Student: The target is a cupin from Marinigracilibium pacificum: MHRNDKYSEMSKGTVLILDKIVEYTSSAVNKKTIIKKNTGNITAISFDRGEELTQNSLPFDTFIQVMDGKTEVTIDKKSSKLLKGEAIIIPAHSLYTIKASDERCKIIAIIIKSGYENLSLN

The starting nanobody, numbered sequentially along its chain, is: QVQLQESGGGLVQAGGSLRLSCAASGISISTFSLAWYRQTPGKQRERIAIIFTSGDTWYVDSVKGRFTISRDDAKNTMYLQMNSLIPEDTAVYYCNLKINLLFGKLDFWGRGTQVTVSS

Predicted starting complex, target first:
Amino acid sequence: MHRNDKYSEMSKGTVLILDKIVEYTSSAVNKKTIIKKNTGNITAISFDRGEELTQNSLPFDTFIQVMDGKTEVTIDKKSSKLLKGEAIIIPAHSLYTIKASDERCKIIAIIIKSGYENLSLN
Amino acid sequence: QVQLQESGGGLVQAGGSLRLSCAASGISISTFSLAWYRQTPGKQRERIAIIFTSGDTWYVDSVKGRFTISRDDAKNTMYLQMNSLIPEDTAVYYCNLKINLLFGKLDFWGRGTQVTVSS
């Protein structure tokens, strides 16, 4: 018996098949939290054809790796096409879009927070 | 408040044309992708066309070559030009603005407009 809640972390110590963590849904983007800490997140995300994700500038770098299919990542108006197994680092403070146009895709998104982004040192 | 309002539906004979409009208020559409959906009696709502901010488009196979999605960001309006209509195109047509964020989602729908194609 297990719980499969998208808002809680996945079970530790259990083997994960990365492209099976999240399912495709018709005309939708799905998300599943793998790890969520104050210092960072790992999230699995699936995109049906024609779906996109747009993110305003974050104060953190974001690592994106394609687990299934292919995607187009646009960072500050520059586009890169990524195939399964390929990855890109989206710099902090960038506007970006991740889109599935002619093929659905699954990605892993990782954010690592330094803990110092908003600190003032006197 | 974000609102989407479709117009331009009606009764048309097979082989005819209609142009649907979707006017948005409460949000500028210029930075978002937009879509048209339709729902036929007894079936689930189907996405039929997408227009991205780049101007790129996508169509489901059943409407490709007959329907054209477009946008006028200055008028905050999206359009669907429907040509060579057939009775199978009879449906309620909905406009949709969906914004997927890394953390969160916003999803806005119009109330729909009826298109009826008679043989």

Tutor: Every structure and effect we discuss comes from computer prediction, not measurement.

Student: What do F103Y and G104E do together in the binder's CDR3?

Tutor: They are predicted to weaken binding. They add a hydroxyl and a negative charge to the loop, but neither this variant nor the starting design settles into a reliable pose, so contacts cannot explain the loss.

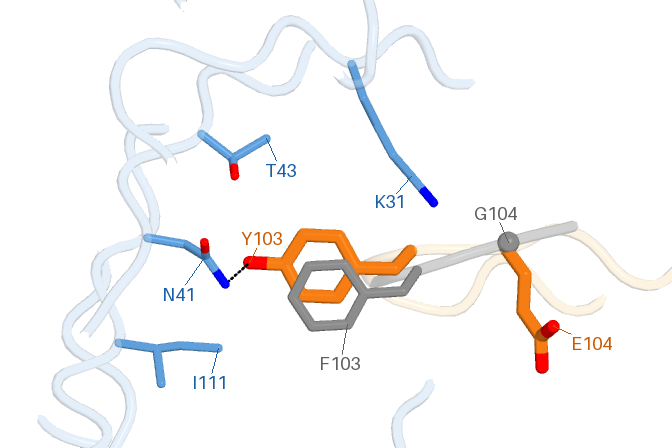
F103Y and G104E near target K31, N41, T43 and I111, with old side chains gray, new ones orange and target residues blue. Here and below, any dashes link polar atoms that lie close in one sampled model; only those that persist from model to model count as bonds in the text.

Student: What about D56E, in CDR2?

Tutor: Predicted binding stays about the same. Glutamate keeps the charge and reaches one carbon farther, but the pose remains uncertain. We stay with the starting design.

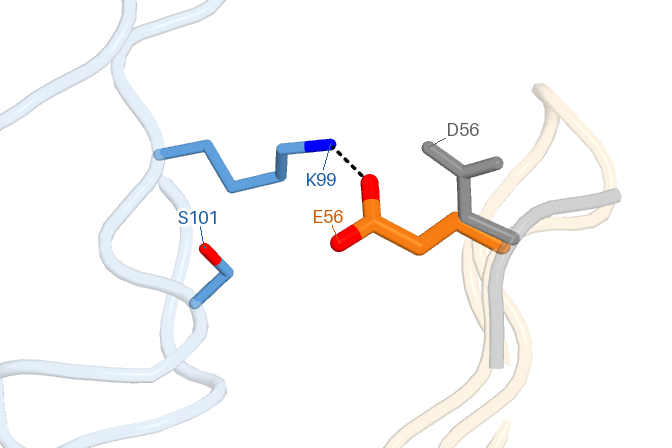
D56E with target K99 and S101.

Student: Suppose CDR3 takes L102S and F103S.

Tutor: That variant is predicted to weaken binding. Two hydrophobic side chains become small and polar, which may remove useful packing surface, though there is still no dependable pose to check that against.

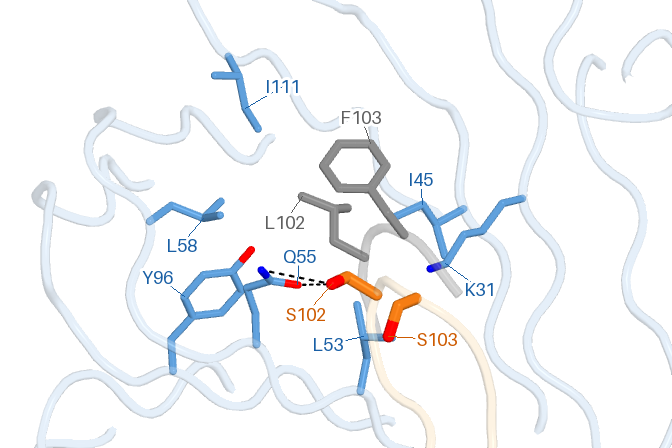
L102S and F103S with target K31, L53, Q55 and I111.

Student: And F52L in CDR2 with L101Q in CDR3?

Tutor: The pair is predicted to strengthen binding greatly, and a confident pose appears. The binder's L52 rests against target E52 and K99, while the backbone of its Q101 hydrogen-bonds to target K31. Leucine may fit more easily than a rigid ring, and glutamine may suit polar surroundings, but their effects cannot be separated. Both carry forward into the best design so far.

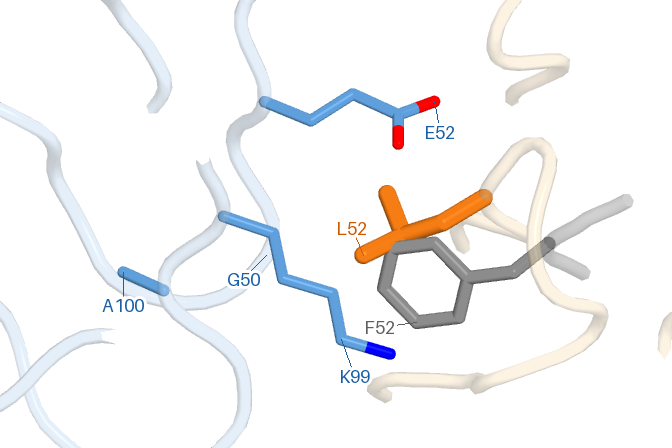
F52L with target G50, E52, K99 and A100.

Student: What if L52F restores the ring, alongside K98R in CDR3?

Tutor: This is predicted to weaken binding sharply, and the pose becomes uncertain again. The binder's L52 had packed against target E52 and K99, and its K98 had formed a salt bridge with target E51 and a hydrogen bond to the backbone of target S27. Arginine keeps the charge, but its broader tip may fit poorly. Either replacement could be responsible.

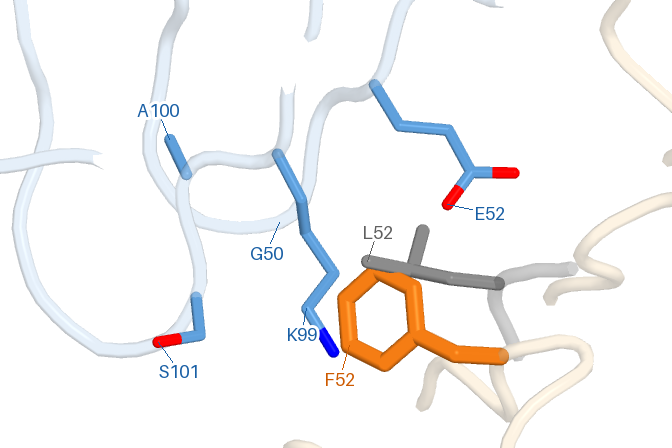
L52F with target G50, E52, K99 and S101.

Student: How does I99K fare, in CDR3?

Tutor: It is predicted to strengthen binding, and it joins the best design so far. The binder's isoleucine packed against target T54, whereas the lysine hardly reaches it, so these contacts do not explain the gain. Perhaps a flexible, charged side chain is more comfortable beside this polar surface.

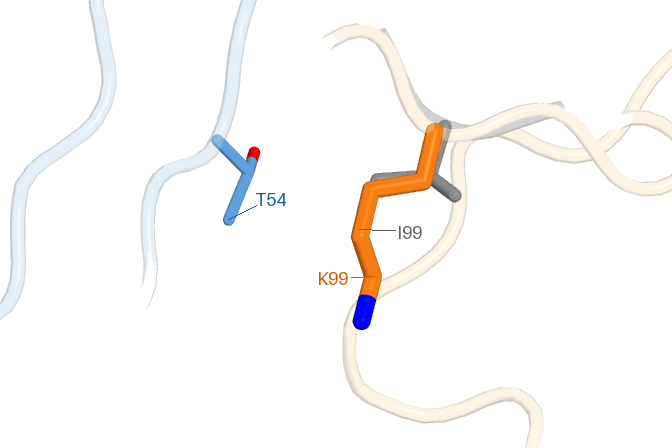
I99K with target T54.

Student: What happens with W58F in CDR2 and G104D in CDR3?

Tutor: Together they are predicted to strengthen binding, and both are kept. The binder's F58 retains tryptophan's packing against target R49 and G50 and adds target S101. Its D104 makes the same backbone hydrogen bond to target K31 that glycine did.

Nearby, binder L52 gains contact with target G50, binder D56 hydrogen-bonds to target S101, and binder K99 packs against target T54. In exchange, binder R47, I50 and N100 lose contacts along target R49 to E51. The smaller ring may let CDR2 settle differently, but neither replacement can take the credit alone.

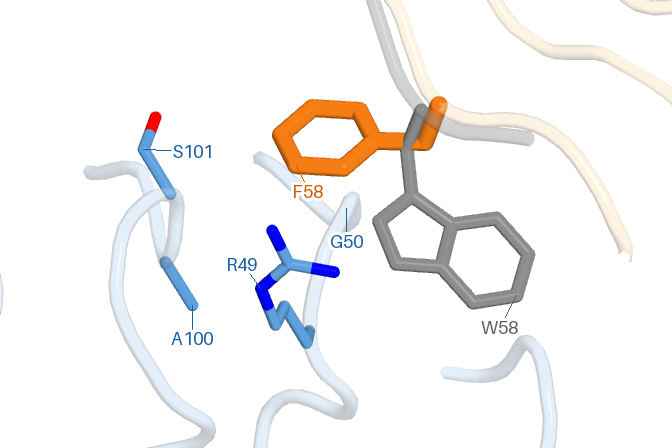
W58F with target R49, G50, A100 and S101.

Student: How about L52F with T53L, both in CDR2?

Tutor: They are predicted to weaken binding. The binder's F52 touches more than leucine did, adding target E51 and S101. However, binder T53 had packed against target E52 and hydrogen-bonded to it through both side chain and backbone. L53 keeps only the backbone bond and leans on target T54. Hydrogen bonds from binder D56 to target S101 and binder Q101 to target Q55 also disappear. Losing threonine's hydroxyl plausibly hurts, though the ring may contribute.

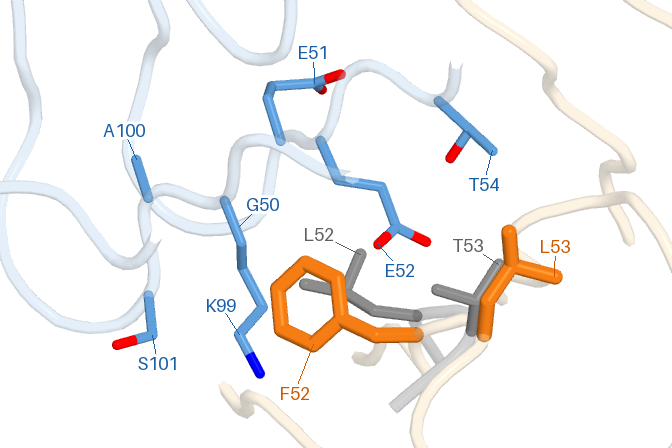
L52F and T53L with target G50, E51, E52, T54 and K99.

Student: What does S54A do in the same loop?

Tutor: It leaves predicted binding essentially unchanged. The binder's serine hydrogen-bonds to target K99, while alanine only grazes it. That bond seems to contribute little, perhaps because water can replace it. The best design so far keeps serine.

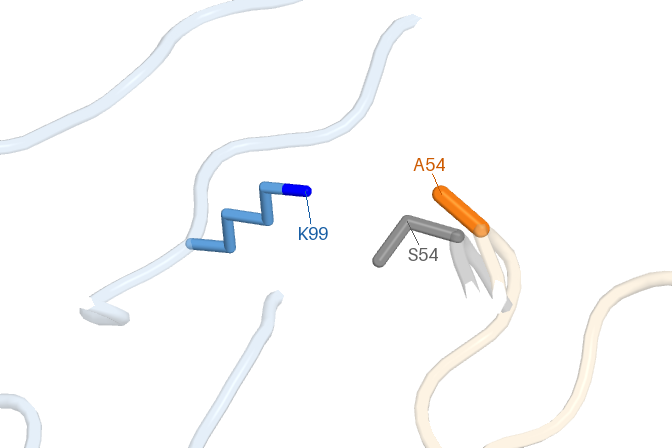
S54A with target K99.

Student: And D56K in CDR2 together with K99F in CDR3?

Tutor: That variant is predicted to weaken binding greatly. The binder's D56 had a salt bridge with target K99 and a hydrogen bond to target S101. Lysine instead rests against S101 and pairs with target D102, putting a positive charge near the target's lysine. At the binder's own position 99, phenylalanine still packs against target T54 but loses lysine's hydrogen bond to target N56. Both replacements sacrifice polar contacts, so either could account for the drop.

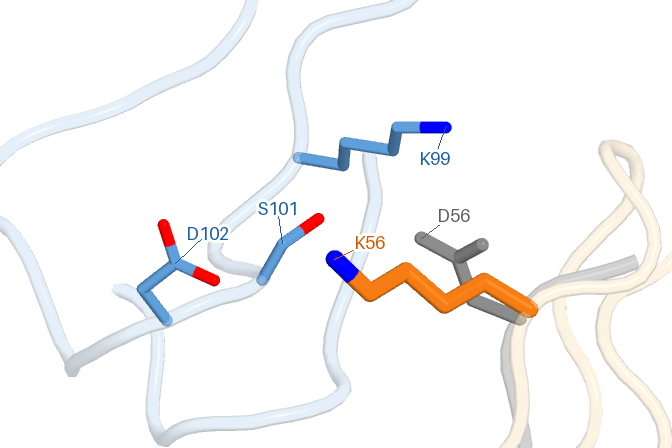
D56K with target K99, S101 and D102.

Student: What comes of T53Y in CDR2 and L102H in CDR3?

Tutor: They are predicted to weaken binding by a wide margin. Like leucine before it, the binder's Y53 keeps the backbone bond to target E52 but gives up threonine's side-chain bond and packs against target T54. Binder H102 retains the backbone bonds to target K31 and Q55 and reaches target A109 and I111, hydrophobic neighbors that may suit its polar ring poorly. Binder S54 picks up bonds to target E52, but binder D56 and Q101 lose theirs to target S101 and Q55.

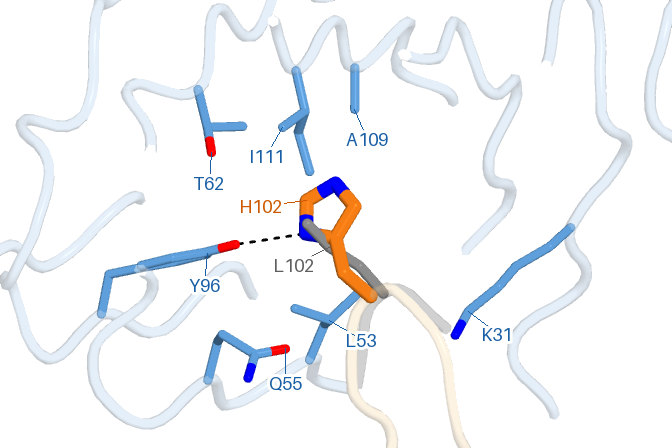
L102H with target K31, Q55, A109 and I111.

Student: What about L102A by itself?

Tutor: It is predicted to weaken binding. The binder's alanine preserves the backbone bonds to target K31 and Q55 and even packs against Q55. Elsewhere, binder D56 and Q101 again lose those hydrogen bonds, and binder K99 leaves target T54. Since this replacement stands alone, leucine's side chain appears to matter, perhaps by holding the loop in position.

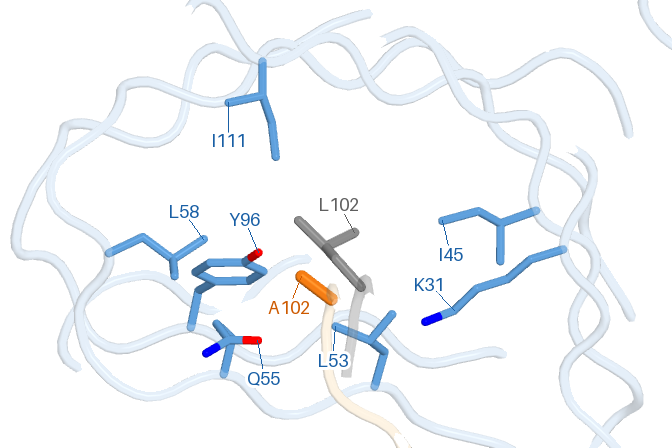
L102A with target K31, I45, L53, Q55 and Y96.

Student: And N100V, also in CDR3?

Tutor: Predicted binding hardly moves. Like asparagine, the binder's valine packs against target V29 and L53 and pairs backbone to backbone with target T54. The hydrogen bond to the backbone of target E52 goes, while binder Q101 gains bonds to target N56. The asparagine's amide therefore looks dispensable, although we keep it.

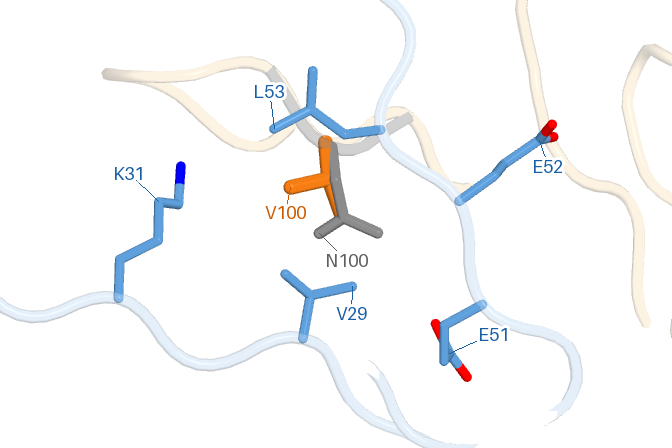
N100V with target V29, E51, E52 and L53.

Student: Suppose CDR3 carries K98P and L102F.

Tutor: Those are predicted to weaken binding severely, leaving no trustworthy pose. The binder's K98 had a salt bridge with target E51, and its L102 had backbone bonds to target K31 and Q55. Proline removes the charge and restricts the backbone, which could distort the loop, but the phenylalanine may play a part too.

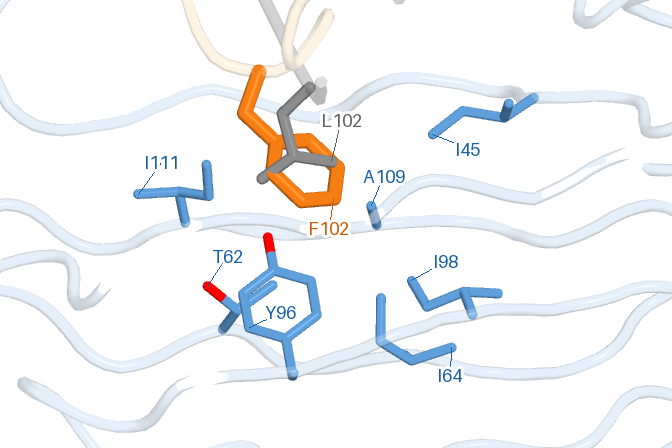
L102F with target I45, T62, Y96, A109 and I111.

Student: What does L52V alone do to CDR2?

Tutor: It is predicted to weaken binding greatly. The binder's leucine touches target G50, E52 and K99, whereas valine reaches only E52, and binder D56 loses its bond to target S101. Valine is shorter and branches closer to the backbone, so it probably cannot span this patch. Size alone is unlikely to be enough, since every comparison with the larger phenylalanine favors the leucine design, though other replacements were always involved.

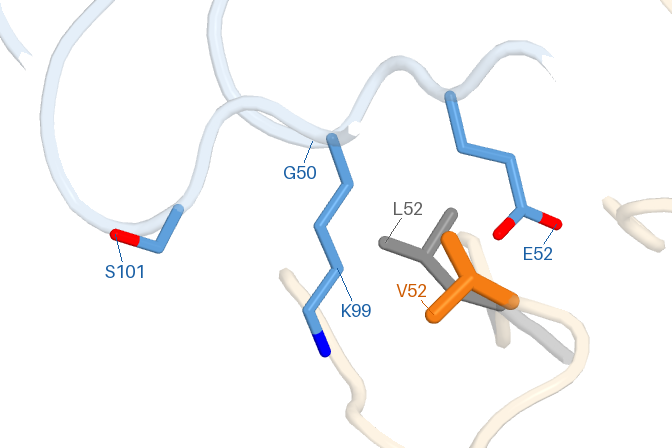
L52V with target G50, E52, K99 and S101.

Student: How do N100Q and L102F behave together in CDR3?

Tutor: The pair is predicted to weaken binding. The binder's Q100 keeps the packing and backbone pairing but, like valine, lacks the bond to target E52. Binder F102 keeps its backbone bonds and packs widely, including against target I45, L53, Y96 and I111, while binder D104 loses its backbone bond to target K31. The ring may displace the loop, or glutamine may be too long. Either way, more packing does not guarantee a better prediction.

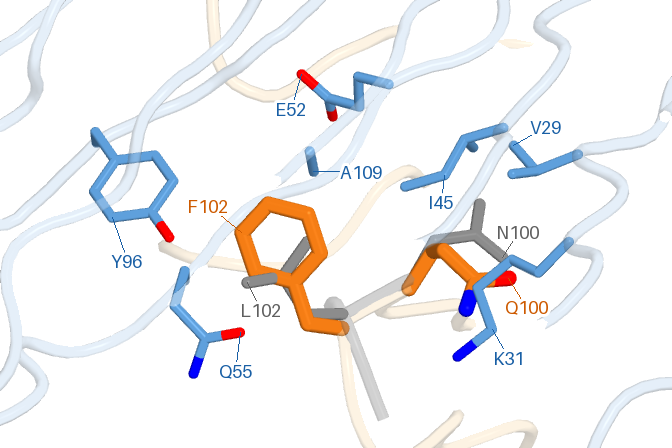
L102F and N100Q with target V29, K31, I45, E52, Q55 and Y96.

Student: And I50A with S54L, in CDR2?

Tutor: They make no clear difference to predicted binding. Binder position 50 only brushes target G50 with either side chain. Binder L54 trades serine's hydrogen bond to target K99 for packing against target T74, and nearby contacts are both gained and lost. Both positions seem tolerant, and neither replacement is kept.

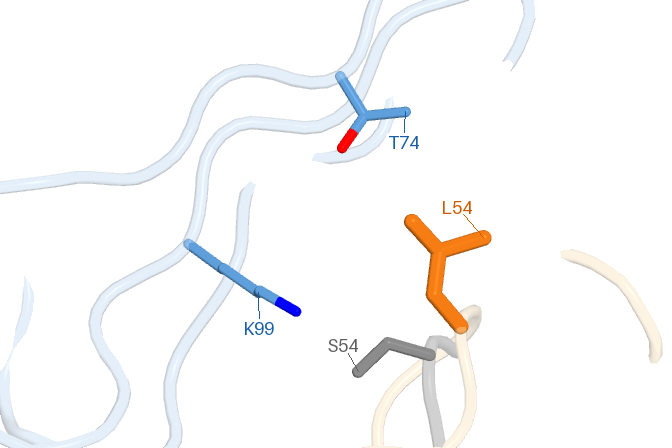
S54L with target T74 and K99.

Student: Which design comes out best overall?

Tutor: The one carrying F52L, W58F, I99K, L101Q and G104D. It has a confident interface and is predicted to bind far more strongly than the start: QVQLQESGGGLVQAGGSLRLSCAASGISISTFSLAWYRQTPGKQRERIAIILTSGDTFYVDSVKGRFTISRDDAKNTMYLQMNSLIPEDTAVYYCNLKKNQLFDKLDFWGRGTQVTVSS

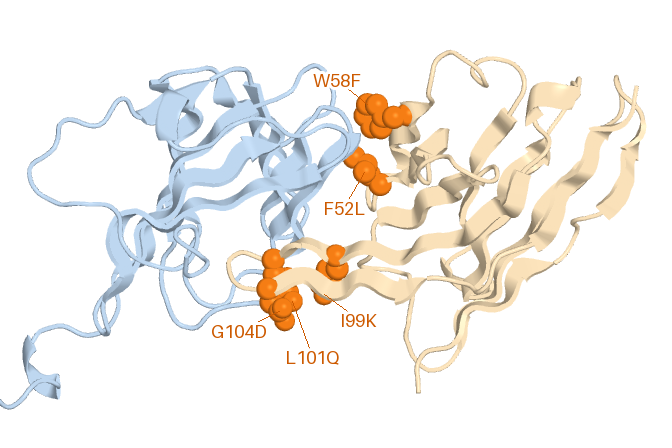
The final complex, with the target pale blue, the binder pale orange and side chains that differ from the start as orange spheres.

Student: So what does this target want from a binder?

Tutor: The predictions favor a grip on the target strand from G50 to Q55 and its neighbors. In CDR2, the clearest preference is leucine at 52, spanning target G50, E52 and K99. The favored design also has a small hydroxyl side chain at 53 for target E52, an acid at 56 for target K99, and phenylalanine at 58 over target R49 and G50, although that evidence comes from paired replacements.

In CDR3, they favor lysine over isoleucine at 99 and leucine over alanine at 102. Binder K98 joins framework R47 in pairing with target E51, Q101 hydrogen-bonds to target Q55, and F103 packs against target N41 and I111. The backbone of binder residues 100 to 102 and D104 ties the loop to target T54, Q55 and K31.

Binder positions 50 and 54 look forgiving, and 100 accepts valine. The predictions argue against shortening the leucines at 52 and 102 and, less certainly, against rings at those positions, bulk at 53, charge reversal at 56, or replacing the lysine at 98.